Side-chain replacements in a minibinder against an Arenimonas malthae Aha1-like domain

The target was the Activator of Hsp90 ATPase homologue 1/2-like C-terminal domain-containing protein from Arenimonas malthae: MGKEVVLAAAPARVFAALVEPAQLTAFWPFTAVESSGVVGGPIVFHGEVGGEAFTDHGVIEAFEPARHFRYRYWSTNHGTEDRPENRMVVDYRLQAEGEGCRLSVTHENLLDAGRVAMMGGVWDYLLGQLRSHVESASVG

The starting design was a 64-residue minibinder: EPLSPKIQQLIEELREAAQETEDFQERNGNASSPEARKELRELQQAVMDKMHEIEKVMREERAQ

Structure prediction before any mutation:
């Protein structure tokens, strides 16, 4: 599935919000984020939904400041074994749009139609929270 | 491939909860008062609770 939004914040500011652990835990439902910040290196998200902890175990596939962030991952909440064919992909592409940013998000290999439909609503929510965070007068 | 009516309804409820959260944030800016911060947290929690409910129902339907 894919989403596209235009944010009233520069691409560099949007990129920082998407990759910095301290920012991610401030506006998204992660309790901790551990990132190598390099292609081929690990990225791990810890979170909690409905009182149940989850862990996303990922590898960074693209890390191009202000332009492109992509990772391939498996989550303890997917109900699958961690095998290559079960890993999902999140891909963020950023383009300058005036003084703002056009952000394109894809979330691939969601494995079933129910998860595709649910994640459509979840991404709308998550992108709304990102907007509030990056467009506020005080980020931080 | 078709989603059950129950899951479809729950996803619509998720979208409504998310919209209510966004509307609150637009009215209250950065949630600067303790009361506004508490209400925002409760609205965000309602979204998380709906996500959890949907996941439970999907697992139950898959197990049937």
């Amino acid at each position: 599935m894919g989403k596209e939004v235009v944010l009233a914040a520069a691409p560099a500011r949007v990129f920082a919000a998407l990759v910095e652990p301290a920012q991610l835990t401030a506006f998204w439902p992660f309790t901790a984020v551990e990132s190598s910040g390099v292609v081929g290196g690990p990225i791990v998200f810890h979170g909690e939904v409905g009182g149940e902890a989850f862990t996303d175990h990922g590898v960074i596939e693209a890390f191009e400041p202000a332009r492109h962030f992509r990772y391939r991952y498996w989550s303890t909440n997917h109900g699958t074994e961690d095998r290559p064919e079960n890993r999902m992909v999140v891909d963020y592409r950023l383009q300058a749009e005036g003084e703002g940013c056009r952000l394109s998000v894809t979330h691939e290999n969601l494995l079933d139609a129910g998860r595709v439909a649910m994640m459509g609503g979840v991404w709308d929510y998550l992108l709304g929270q990102l907007r509030s965070h990056v467009e506020s007068a005080s980020v931080g | 491939e078709p989603l059950s009516p129950k899951i479809q309804q729950l996803i619509e409820e998720l979208r409504e909860a998310a919209q209510e959260t966004e509307d609150f944030q637009e009215r209250n800016g950065n949630a600067s008062s303790p009361e506004a911060r508490k209400e925002l947290r409760e609205l965000q929690q309602a979204v998380m609770d709906k996500m959890h409910e949907i996941e439970k129902v999907m697992r139950e339907e898959r197990a049937q």

The site centred on a target helix carrying A117, M118, G121, V122 and Y125, with polar D124 and Q129 alongside and loop residues P29, G50 and N77 nearby. The binder met it with two helices. Nothing was measured, and all structures and outcomes came from a prediction model.

Each variant was compared with the parent sequence, meaning the best design up to that point. Replacements always refer to the binder.

1. V47→D replaced a helix 2 valine that rested against target Y125. Following this replacement, predicted binding was greatly reduced. The model found no reliable pose, probably because covering a carboxylate with an aromatic ring costs it favorable contact with water.

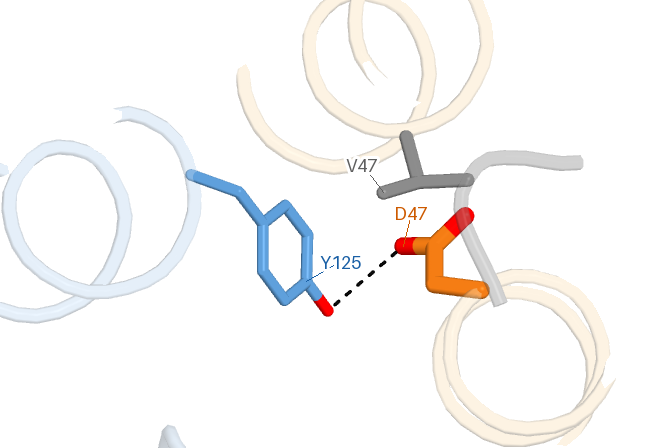
V47→D beside target Y125, with the old side chain gray, the new one orange and target residues blue. These views use one predicted model apiece and draw its polar contacts as dashes; only those that persist from model to model count as bonds in the text.

2. I11→W and Q44→F came together. I11, in helix 1, had touched target A117 and M118, while Q44, in helix 2, had hydrogen-bonded to target Q129. Predicted binding deteriorated sharply, and the binder could not be placed with confidence. Crowding at 11 or the missing hydrogen bond at 44 could have been responsible.

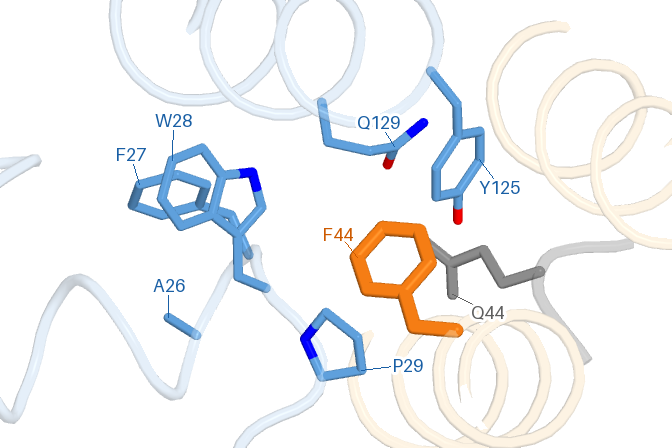
Q44→F among target A26, F27, W28, P29, Y125 and Q129.

3. H52→F and R59→Q altered helix 2, where H52 lay against target V49, G50 and E52, and R59 hydrogen-bonded to the backbone of target N77. What this variant did to modelled binding was essentially nothing. Both new residues kept those contacts, suggesting that another ring and another hydrogen-bond donor could do the same jobs. The parent sequence stayed.

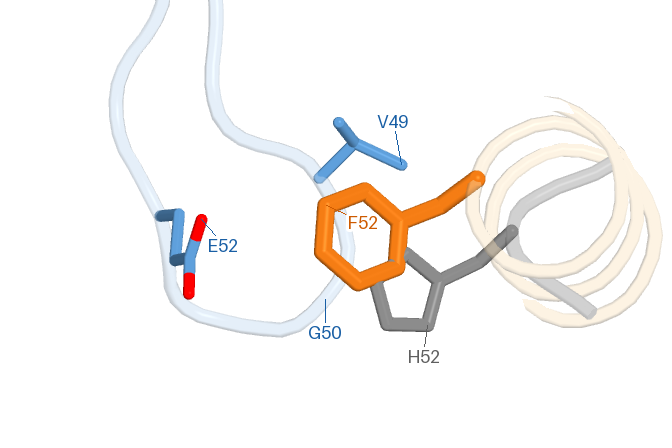
H52→F beside target V49, G50 and E52.

4. L14→V shortened a helix 1 residue that only grazed target M118, G121 and V122. Predicted affinity declined steeply, with no dependable pose. Such light contacts did not explain the loss, though valine's shorter reach and lower helix propensity may have mattered.

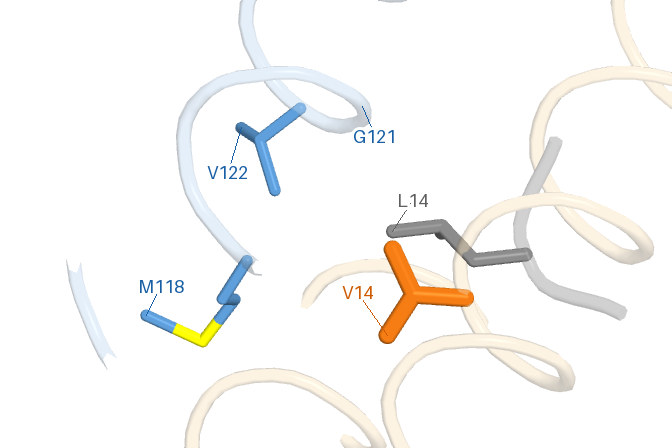
L14→V near target M118, G121 and V122.

5. Q25→S replaced a helix 1 glutamine that hydrogen-bonded to target Q129. The modelled complex was less stable. Serine only brushed target Q129 and S132, apparently too short to keep the bond, and new contacts elsewhere did not compensate.

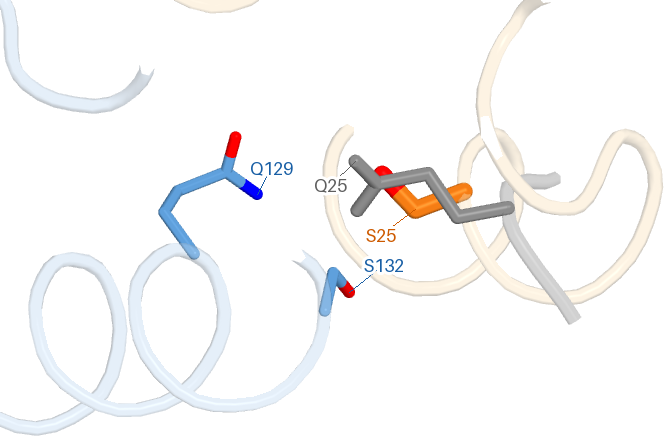
Q25→S near target Q129 and S132.

6. I11→K replaced the isoleucine lying against target A117 and M118. Computationally, this binder compared very unfavorably with the parent sequence. No convincing pose emerged, plausibly because that nonpolar patch offered no partner for a charge.

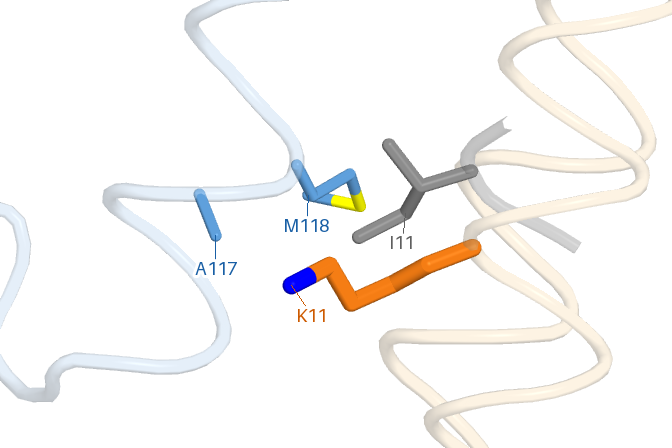
I11→K beside target A117 and M118.

7. M58→L changed a helix 2 residue in contact with target G114, R115 and M118. Following the replacement, predicted binding was enhanced. Leucine still met G114 and R115 and added no contact, so the reason was unclear, though a less flexible hydrophobic side chain may lose less freedom on binding. This variant became the parent sequence.

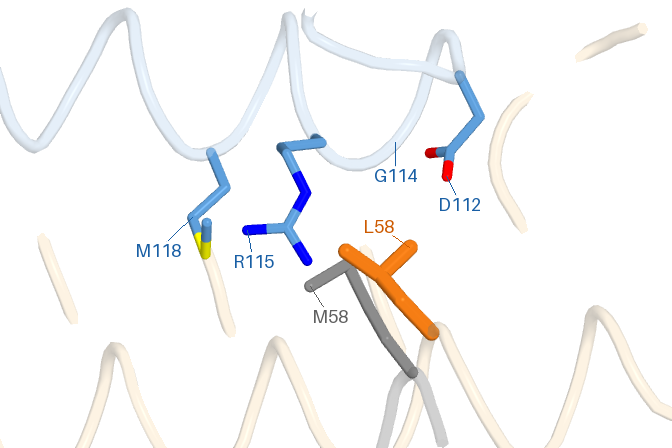
M58→L among target D112, G114, R115 and M118.

8. V47→W and L58→D replaced the valine against target Y125 and the leucine against target G114 and R115. Modelled binding deteriorated severely. Tryptophan reached target V122 as well as Y125, but aspartate sat near the like-charged target D112, and binder R15 lost its salt bridge to target D124. Repulsion, extra bulk or both could have been the cause.

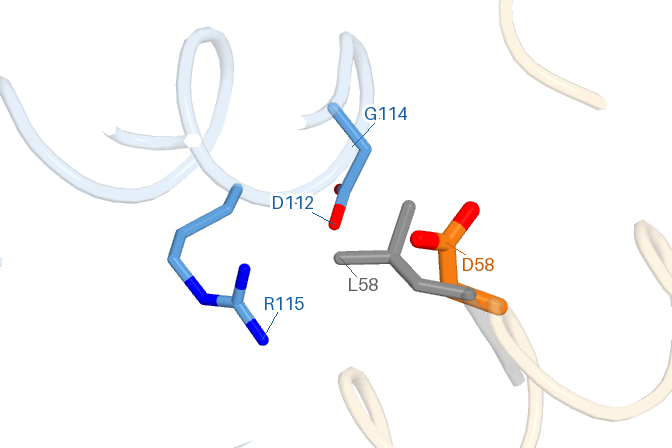
L58→D near target D112, G114 and R115.

9. M48→Q and E55→Q were both in helix 2. M48 had touched target P29, while E55 had touched target M118 and formed a salt bridge with target R115. What the pair did to predicted binding was improve it. Q48 only skimmed target P29 and E48 through G50, and Q55 kept M118 but lost the salt bridge. Elsewhere, binder L3 reached target A117, Q25 bonded to target S132 and M51 met target Y125, while R59 let go of target N77. The binder may have settled into a better fit, though neither replacement could be credited alone. Both were carried forward.

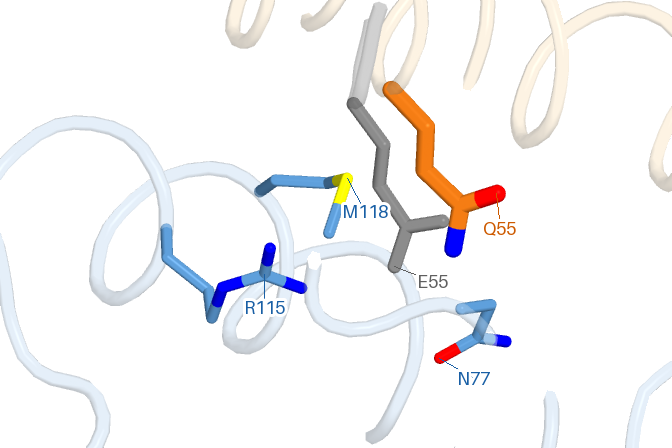
E55→Q near target N77, R115 and M118.

10. V47→S again changed the valine against target Y125. Predicted affinity fell far below that of the parent sequence, and no reliable pose remained. Since neutral serine fared as poorly as aspartate, the likely problem was lost hydrophobic contact rather than charge alone.

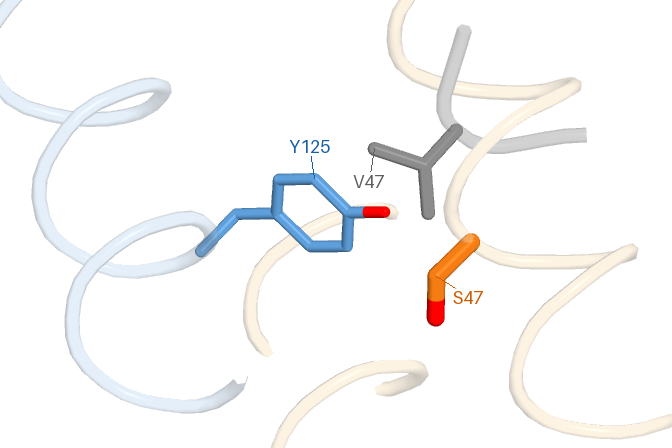
V47→S beside target Y125.

11. T21→V replaced a helix 1 threonine that also leaned on target Y125. The modelled complex was about equally stable. The similarly shaped valine kept that contact, suggesting that the hydroxyl contributed little. Threonine was retained.

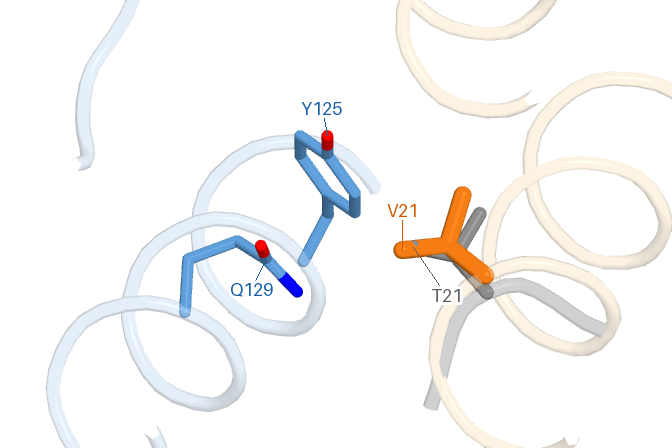
T21→V near target Y125 and Q129.

12. I11→W was now made alone, at the contact with target A117 and M118. Computationally, it bound far less favorably than the parent sequence and had no trustworthy pose. The indole was probably too large for the space. This could account for variant 2, leaving the effect of Q44→F unknown.

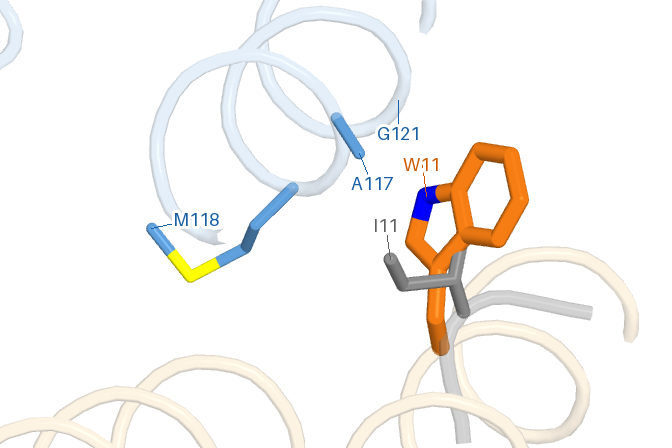
I11→W beside target A117, M118 and G121.

13. Q44→R and Q45→E changed neighbors in helix 2. Q44 had hydrogen-bonded to target Q129, and Q45 had grazed target G50. Following these replacements, predicted binding was enhanced. Arginine kept the bond, while glutamate made no lasting target contact. Binder L14 and Q48 closed up against target V122 and V49 respectively, and T21 left target Y125. Snugger packing may have helped, but the two replacements were not separated. Both entered the parent sequence.

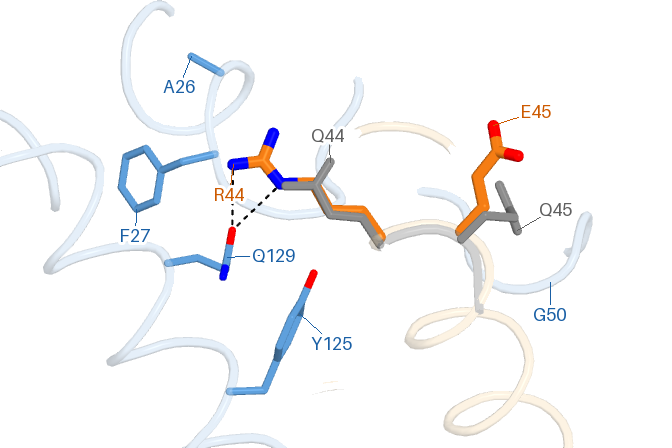
Q44→R and Q45→E near target A26, F27, G50, Y125 and Q129.

14. I11→L and I54→M replaced isoleucines that both touched target M118, with I11 also meeting target A117. Predicted binding held steady. L11 kept only A117, M54 kept M118, and binder R15 lost its salt bridge to target D124. Medium-sized hydrophobic residues seemed acceptable at both positions, but the parent sequence stayed.

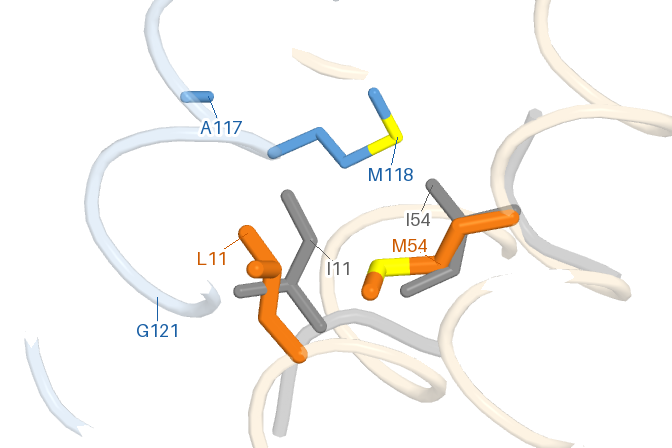
I11→L and I54→M beside target A117, M118 and G121.

15. I7→L and L14→H were both in helix 1. I7 had no persistent target contact, whereas L14 now sat against target G121 and V122. The pair greatly reduced modelled binding. L7 remained clear of the target, H14 kept only V122, and the salt bridge from binder R15 to target D124 disappeared. A polar ring on a nonpolar patch was the likelier culprit, although it was not tested alone.

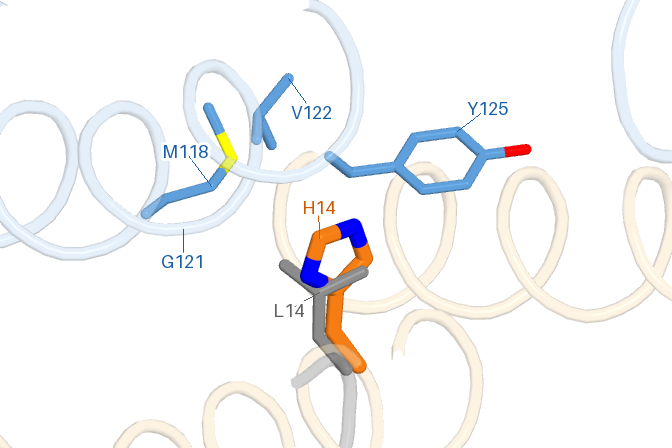
L14→H near target M118, G121, V122 and Y125.

16. L14→F and Q25→K replaced the leucine against target G121 and V122 and the glutamine bonded to target Q129 and S132. Predicted affinity showed a large decline. Phenylalanine kept both contacts, but lysine bonded only to S132, with binder E22 picking up Q129. Binder Q48 also lost target P29 and V49. The bulkier ring or the altered hydrogen bonding may have disturbed the fit.

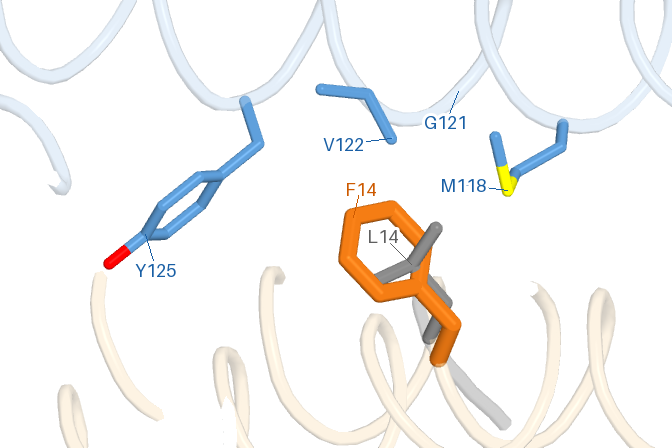
L14→F near target M118, G121, V122 and Y125.

The best design was variant 13, which carried Q44→R, Q45→E, M48→Q, E55→Q and M58→L. It had a confidently modelled interface and was predicted to bind far better than the starting design.

Its sequence was: EPLSPKIQQLIEELREAAQETEDFQERNGNASSPEARKELRELREAVQDKMHEIQKVLREERAQ

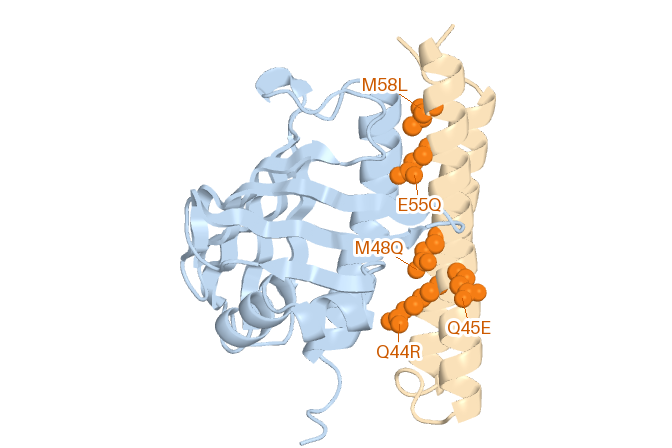
The final complex, with the target pale blue, the binder pale orange and side chains that differ from the start as orange spheres.

Overall, the predictions favored medium-sized hydrophobic side chains along the target helix. On the binder, that meant isoleucine or leucine at 11 against target A117 and M118, leucine at 14 over target G121 and V122, valine at 47 against target Y125, and leucine at 58 by target G114. Binder A18, M51 and I54 completed this surface.

Around it, the predictions favored long polar side chains, with Q25 reaching target Q129 and S132, and R44 also bonding to Q129. Binder R15 and R62 formed salt bridges with target D124 and D112 respectively, though neither was varied. Q48 with Q55, and R44 with E45, were supported only as pairs, while positions 21, 52, 54 and 59 tolerated the replacements tried.

The clearest things to avoid were lysine or tryptophan at 11, aspartate or serine at 47, valine at 14 and serine at 25. Rings at 14, lysine at 25, tryptophan at 47 and aspartate at 58 were also suspect, but each appeared only alongside another replacement.